# A minibinder against an enamine/imine deaminase

The target is an enamine/imine deaminase from Alcaligenaceae, and the binder is a helical protein of 94 residues. All structures here are predictions, and each verdict on binding is calculated from them without any measurement.

Target sequence: MKTWEPRRLAPPAGHYAYAVQTGNLVYLSGVLPDLARGSDFAVQFGTCFERIEAILAEGGLDLSHLVQCTVYLSDITLWDEFNRLYRERLGAHRCARTVVPVGALHFGALIEVQAVAEAIPSTAA

Starting binder: GKTFAERFSENLKKFPKVLKMFKIVLKNLDKSDKEFKKIAKKNLKKIFKTSDEKEEAQYLFGLIANNMEDEGVDSKEDKKLLEHSKIVSEEAAQ

Computed backbone of the complex, before any changes:
Amino acid sequence: MKTWEPRRLAPPAGHYAYAVQTGNLVYLSGVLPDLARGSDFAVQFGTCFERIEAILAEGGLDLSHLVQCTVYLSDITLWDEFNRLYRERLGAHRCARTVVPVGALHFGALIEVQAVAEAIPSTAA
Amino acid sequence: GKTFAERFSENLKKFPKVLKMFKIVLKNLDKSDKEFKKIAKKNLKKIFKTSDEKEEAQYLFGLIANNMEDEGVDSKEDKKLLEHSKIVSEEAAQ
């Protein structure tokens, strides 16, 4: 079991690792947006996925290696914009996805994403 | 275009305590890292009273530093802003 410490990100702001790898699976901690770059939802979505990409890049991976995304939205009314941006960002890639509205997210974020990646994309049997 | 100082000041409006600390960073760009570390310790204790507020400072100053590293910094002032923002994030974590 190996923890990932992406060099391009600040150290974790709490008792967690950005990612933990066991075998060929990589479990990411929940990723918040870069709130220093703006608070609009499209900006938060974009910076959240940029940060996911930065974590994956530490292991030579990209979004095509995602196998699961659990998405927390602070408000269900964000669903339509989330879904459009998500489809644009992932393109043809499809992973297991759960999207759930929640109450307040830390620091007033509108979105938080927890993802699982694989070093070699799995093929369904 | 907008400087790092201008962009972050605007984006931090929703985080008034973090913005207050950011202005302290901007006022002290002429200080050495050692001198600034003392200033940061004093002001973090004065401004951020709860553990959640300290985590907010740690998180946002970490993001500021990451953004500046990713874009690259050229001027002496921006290099100081980057380093002092890292110092704030590190001190807030303690």

The site combines the target's loop from R8 to A13, its partly helical stretch from L32 to S39, the helical residue R51, and the loop pair H106 and F107. The binder lays helix 4 across this surface, while helix 1 and the following loop sit beside target L35 to S39. Each step mutates the parent sequence, meaning the best design so far, and is compared with it.

## Around target D34 to A36

Step 1 is L63Q, at a helix 4 leucine resting against target D34. Predicted affinity is essentially unchanged, and the parent sequence stays. Glutamine keeps the contact, which suggests that this spot beside an acidic residue has no special need for a hydrophobic side chain.

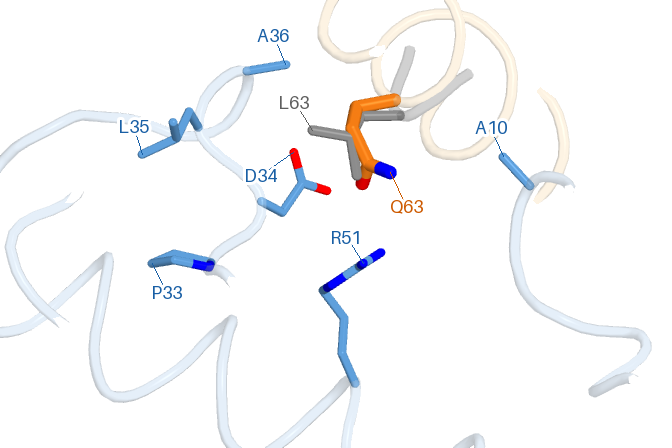
L63Q beside target D34, L35, A36 and R51, with the old side chain in gray, the new one in orange and target residues in blue. The close-ups each come from a single predicted structure, whose polar contacts are dashed; the description keeps to bonds found in a majority of the models.

Step 2, F8Y, adds a hydroxyl to the helix 1 ring that lies on target A36. Predicted affinity increases, and this variant becomes the parent sequence. Tyrosine touches the same alanine, so the contacts leave the gain unexplained; a polar tip may suit a partly exposed ring.

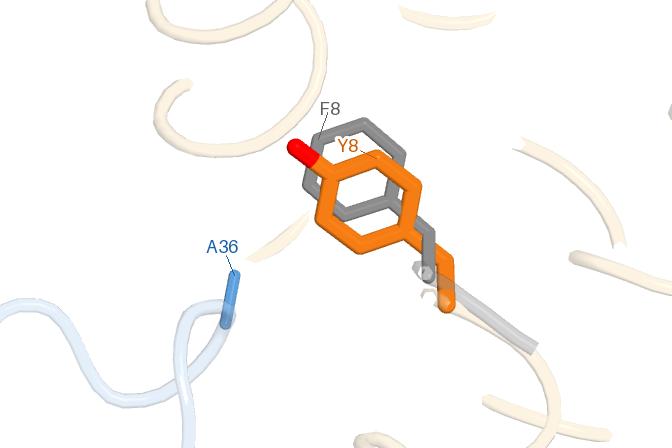
F8Y next to target A36.

Step 3 combines Y8W+L60F+I64V. Binder Y8 touches target A36, L60 in helix 4 touches target L35 and A36, and I64 grazes that same alanine. Predicted affinity decreases sharply, so the mutations are dropped. W8 stays on target A36, F60 trades it for target F107, and V64 makes no lasting contact. Binder K14 and F15 also lose their contacts. Larger rings may shift the fit, though no single mutation can be blamed.

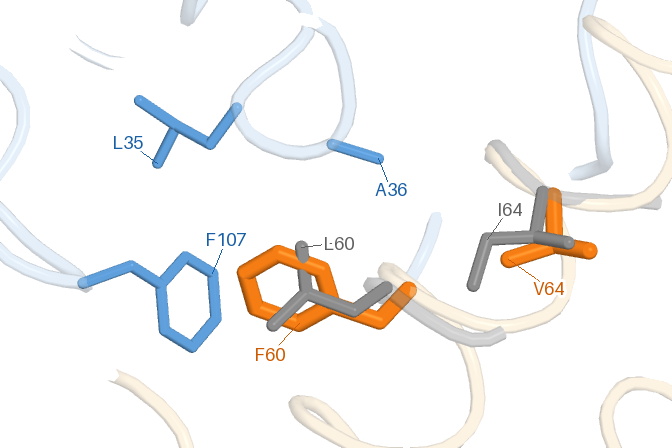
L60F+I64V with target L35, A36 and F107.

Step 4 tries L63N, where the leucine now meets both target D34 and A36. By the model, the variant is about as likely to bind, and it is not retained. Asparagine keeps the first contact, loses the second and hydrogen-bonds to target R51, apparently an even exchange.

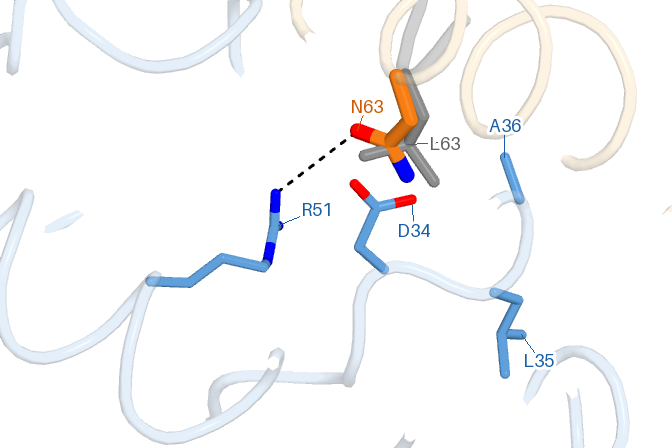
L63N among target D34, L35, A36 and R51.

## Helix 4, from target F107 to the N-terminal loop

In step 5, E56R reverses the charge of a residue lying against target F107. The design is far less likely to bind, by the model, and is discarded. No reliable binding arrangement emerges. The length or positive charge of arginine may be unsuitable here.

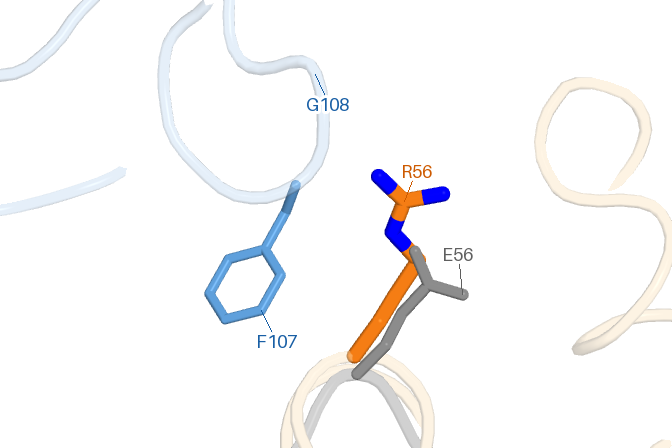
E56R near target F107 and G108.

Step 6 makes N66D, replacing an amide that hydrogen-bonds to the backbone of target R8 and touches target L9. Predicted affinity decreases, and asparagine stays. Aspartate still touches target L9 but bonds to the backbone of target A10 instead. Holding a charge against this loop may cost more than that bond repays.

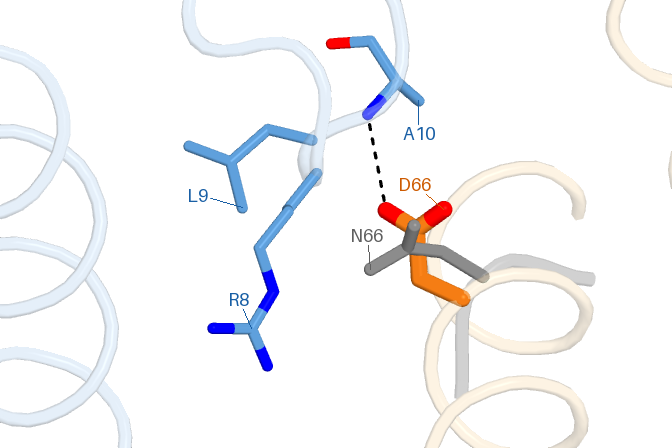
N66D beside target R8, L9 and A10.

Step 7 is D52N+E55F+N66V. Binder D52 hydrogen-bonds to target H106, E55 lightly brushes target A13, H106 and F107, and N66 holds the loop at target R8 and L9. The model makes this variant less likely to bind, so it is set aside. N52 preserves its bond, F55 meets target F107, and V66 touches target A10 without a hydrogen bond. Removing two acidic groups or the loop bond could be responsible.

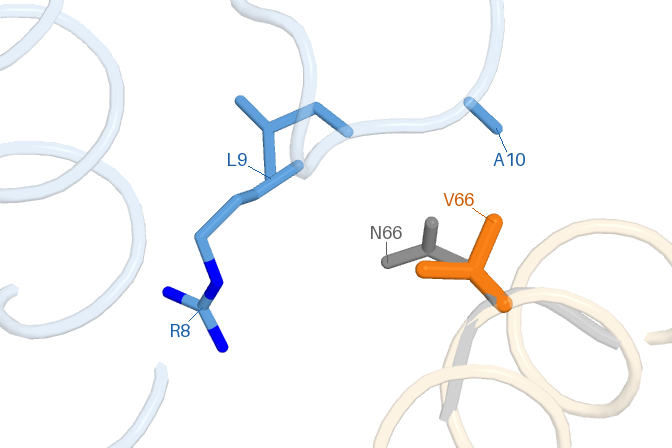
N66V against target R8, L9 and A10.

Step 8 brings together N11Q+E56L+N66D. In helix 1, N11 hydrogen-bonds to the backbone of target A36, while E56 touches target F107 and N66 meets target R8 and L9. A large decrease in predicted affinity rules the combination out. The longer Q11 bonds to the backbone of target G38 instead, L56 remains on target F107, and D66 bonds to target A10. N66D is unfavorable alone, and the other mutations probably add to the loss.

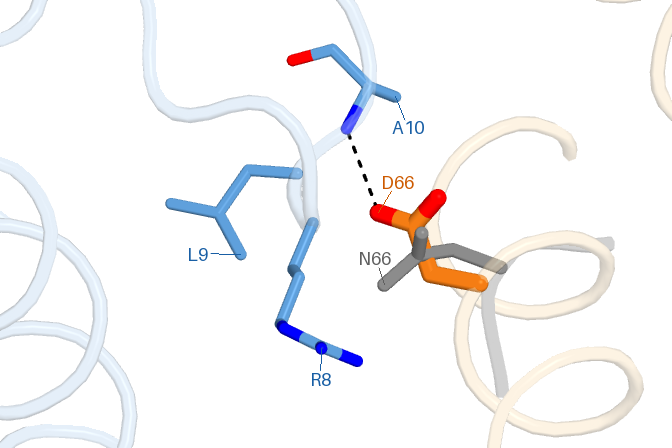
N66D, from the triple mutant, with target R8, L9 and A10.

## The middle of the site and its flanks

Step 9 introduces F15H+L63N+N67D. The binder's loop residue F15 touches target L35, L63 touches target D34 and A36, and N67 hydrogen-bonds to target D34 while resting on target R37. Predicted affinity increases, and all three mutations enter the parent sequence.

H15 only skims target L35 and F107, N63 bonds to the backbone of target L35, and binder Y59 gains contact with target R51. D67 lies near the like charge of target D34, a repulsion that target R37 may offset. Since L63N alone is neutral, the gain presumably involves one or both of the other mutations.

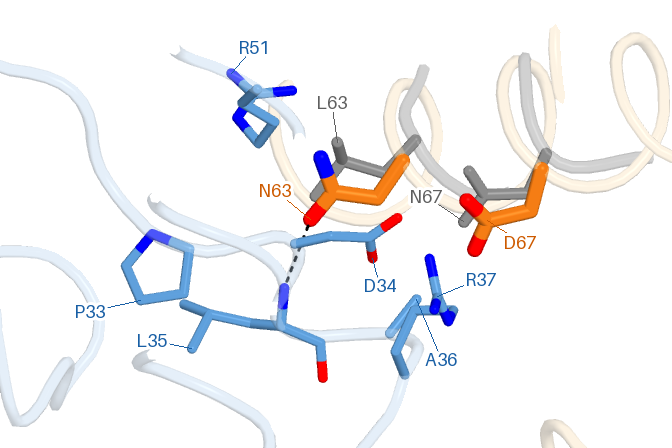
L63N+N67D along target P33 to R37, with target R51.

Step 10 is E55S+Y59G+I64Y. Binder E55 now touches target F107, and I64 grazes target A36. Y59 nestles among target A13, L32, L35, R51 and F107, hydrogen-bonding to target R51 and the backbone of target L32 and P33. Predicted affinity decreases steeply, and the parent sequence stands. The model finds no dependable complex, plausibly because glycine empties the tyrosine's pocket and weakens the helix, although the other mutations may contribute.

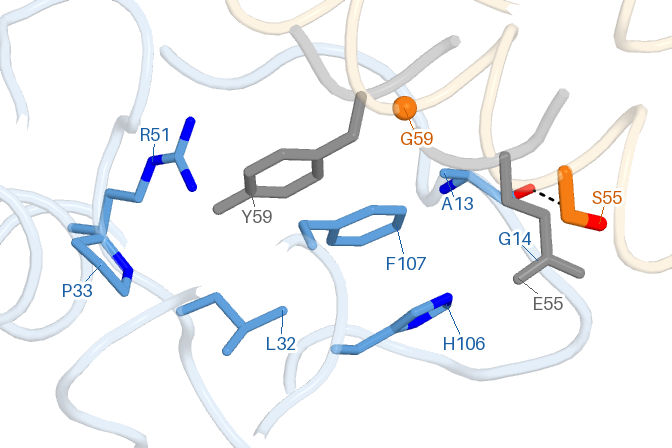
Y59G+E55S with target A13, L32, P33, R51, H106 and F107.

In step 11, Q58H+L60A+I64L alters the helix 4 residues that meet target A13, L35 and, faintly, A36, respectively. This design is much less likely to bind, by the model, and is dropped. Its placement is uncertain. Alanine may be too short to cover target L35, but that effect is not isolated.

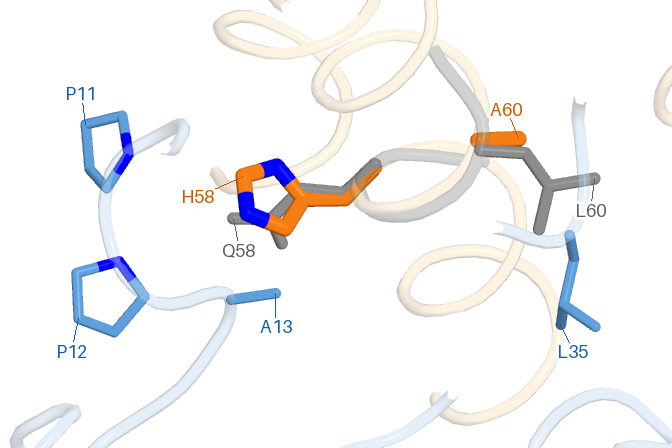
Q58H+L60A, laid onto the parent's pose, with target P11, P12, A13 and L35.

Step 12, E55K+E56D+Y59E, changes both glutamates lying against target F107 and the tyrosine in the pocket. Predicted affinity decreases greatly, so none is kept. No convincing complex forms in the model. Glutamate at 59 might pair with target R51, but probably cannot replace a ring among hydrophobic neighbors.

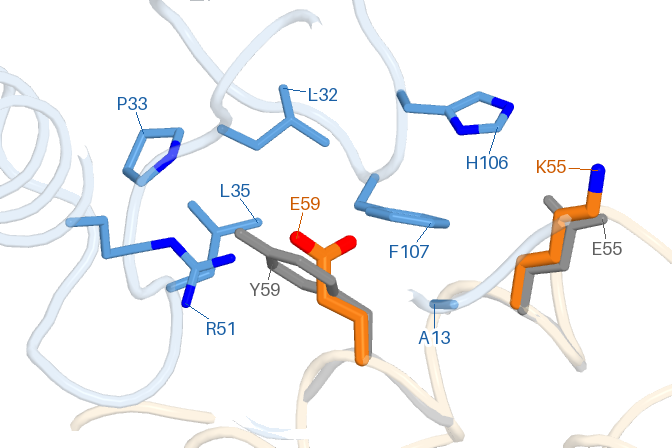
Y59E+E55K, laid onto the parent's pose, with target A13, L32, L35, R51, H106 and F107.

Step 13 makes N11H+H15F+Q58Y. Binder N11 bonds to the backbone of target A36 and touches target G38, H15 skims target L35 and F107, and Q58 meets target A13. By the model, binding becomes far less likely, and the variant is rejected. It has no trustworthy docked position. Earlier parents accommodate F15, so suspicion falls mainly on the new rings at 11 and 58.

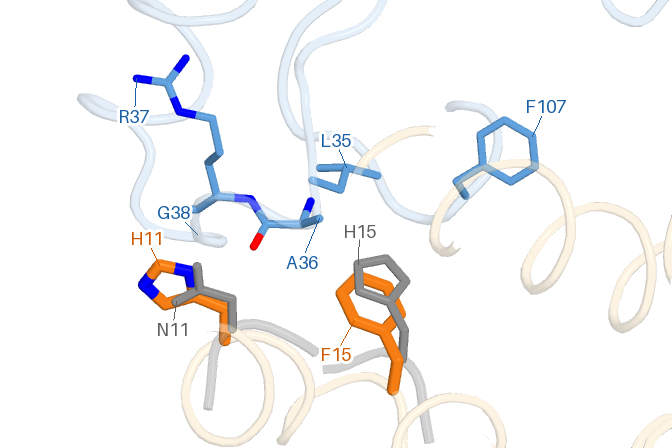
N11H+H15F beside target L35 to G38 and F107.

Step 14 tests D52Y+N63A+N66V. All three original residues make hydrogen bonds: D52 to target H106, N63 to the backbone of target L35, and N66, in this parent, to the backbone of target A10. Predicted affinity holds roughly level, leaving the parent sequence in place. Y52 lies against target H106 and F107 and bonds to the latter's backbone, A63 makes only slight contact, and V66 covers target L9 and A10. Either the original bonds matter little or the new contacts compensate.

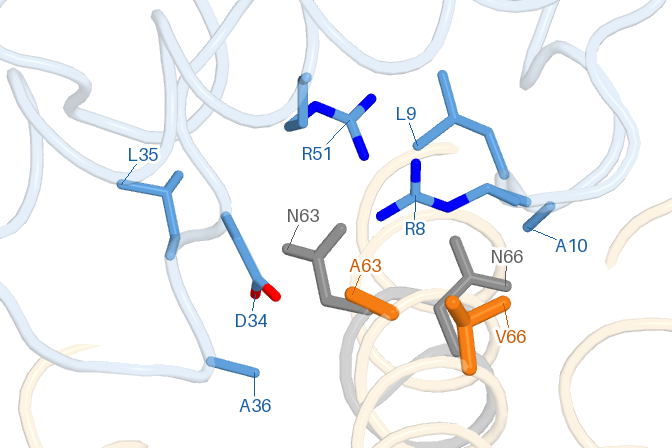
N66V+N63A with target R8 to A10, D34 to A36 and R51.

## Target L32 to S39

Step 15 combines Y8F+Y59D+L60N, at the ring on target A36, the pocket tyrosine and the leucine on target L35. The variant is abandoned after a large decrease in predicted affinity. The model cannot place it with confidence. Besides undoing step 2, it puts short polar groups against a largely hydrophobic patch, a likely mismatch.

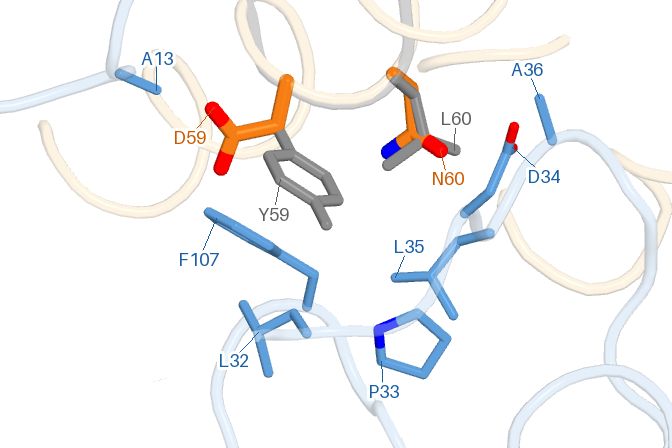
Y59D+L60N, laid onto the parent's pose, with target A13, L32 to A36 and F107.

In step 16, N11L replaces the amide bonded to the backbone of target A36 with a hydrocarbon of similar size. Binding is much less likely, by the model, so N11 remains. Leucine still touches target A36 and G38 but cannot hydrogen-bond, and binder K14, E55 and Y59 each lose a contact. The bond may fix the position of helix 1, which would also fit the results with glutamine and histidine.

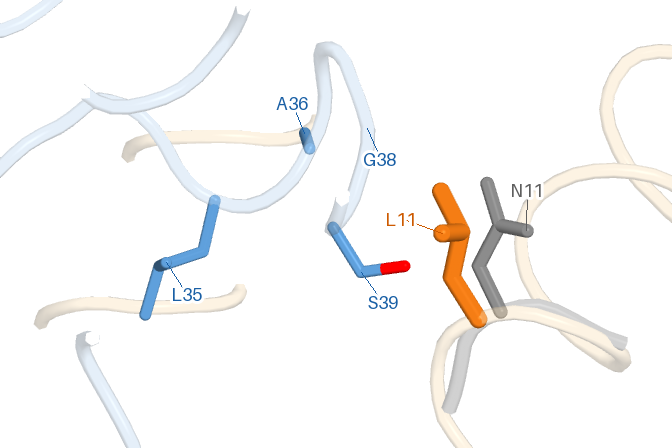
N11L near target L35, A36, G38 and S39, with the old binder laid onto the new pose.

Step 17, Y59N, changes only the residue filling the pocket between target A13, L32, L35, R51 and F107. Predicted affinity decreases dramatically, and tyrosine is retained. Asparagine reaches only target F107, with none of the former hydrogen bonds, while binder L60 and N63 let go of target L35. The tyrosine appears to anchor its neighbors too, consistent with every other replacement at 59.

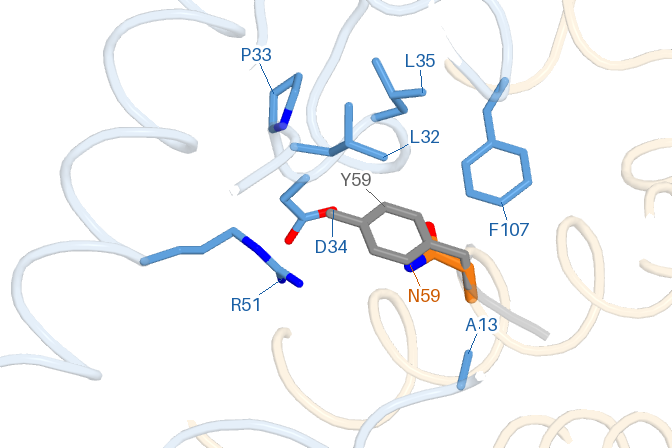
Y59N with target A13, L32 to L35, R51 and F107.

Step 18 is Q58F+N63H+I64Y, at residues that respectively touch target A13, bond to the backbone of target L35 and brush target A36. The model rates binding far less likely, and the mutations are discarded. No clear arrangement is predicted. The added rings may crowd helix 4 away from the surface.

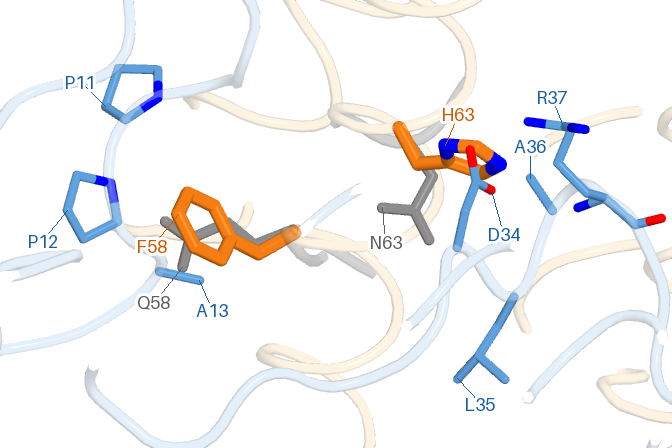
N63H+Q58F, laid onto the parent's pose, with target P11 to A13 and D34 to R37.

Step 19 makes H15Q+E56A+L60K. Binder H15 skims target L35 and F107, E56 rests on target F107, and L60 covers target L35. Predicted affinity decreases heavily, so the parent sequence is kept. The complex is again unresolved. A charge beside target L35 and reduced cover for target F107 are both plausible causes.

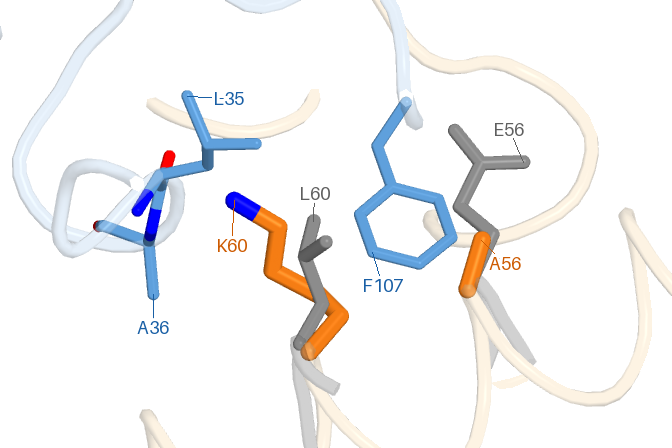
L60K+E56A, laid onto the parent's pose, with target L35, A36 and F107.

## What the target asks of a binder

The best design comes from step 9 and carries F8Y+F15H+L63N+N67D. Its interface is confidently modelled, and its predicted affinity exceeds that of the starting binder.

Final binder: GKTFAERYSENLKKHPKVLKMFKIVLKNLDKSDKEFKKIAKKNLKKIFKTSDEKEEAQYLFGNIANDMEDEGVDSKEDKKLLEHSKIVSEEAAQ

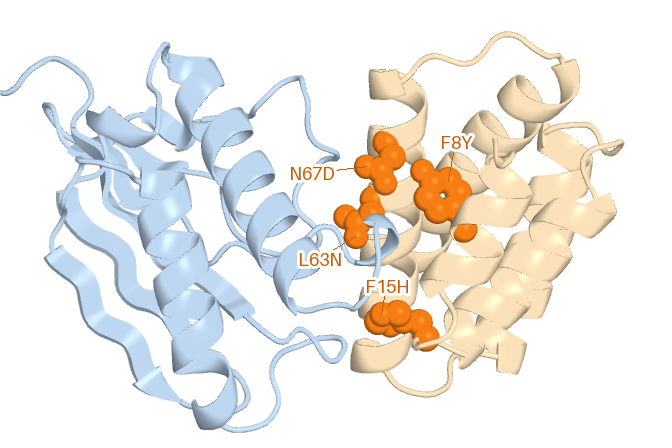
The final complex, with the target in pale blue, the binder in pale orange and side chains that differ from the start as orange spheres.

The predictions favor tyrosine at binder position 59, with its ring filling the pocket and its hydroxyl available to target R51 and the nearby backbone. They also favor asparagine at 11, bonded to the backbone of target A36, and tyrosine over phenylalanine at 8. Glutamate at 56 beside target F107 and leucine at 60 on target L35 appear worth keeping, although most of that evidence comes from combined mutations.

Position 63 accepts leucine, glutamine or asparagine, and 52 and 66 can vary in at least one combination. H15 and D67 are supported only as a group with N63. The predictions argue against shrinking Y59, removing the amide at 11, or placing arginine at 56 or aspartate at 66. Less certainly, they also disfavor aromatic rings at 58, 60 and 64.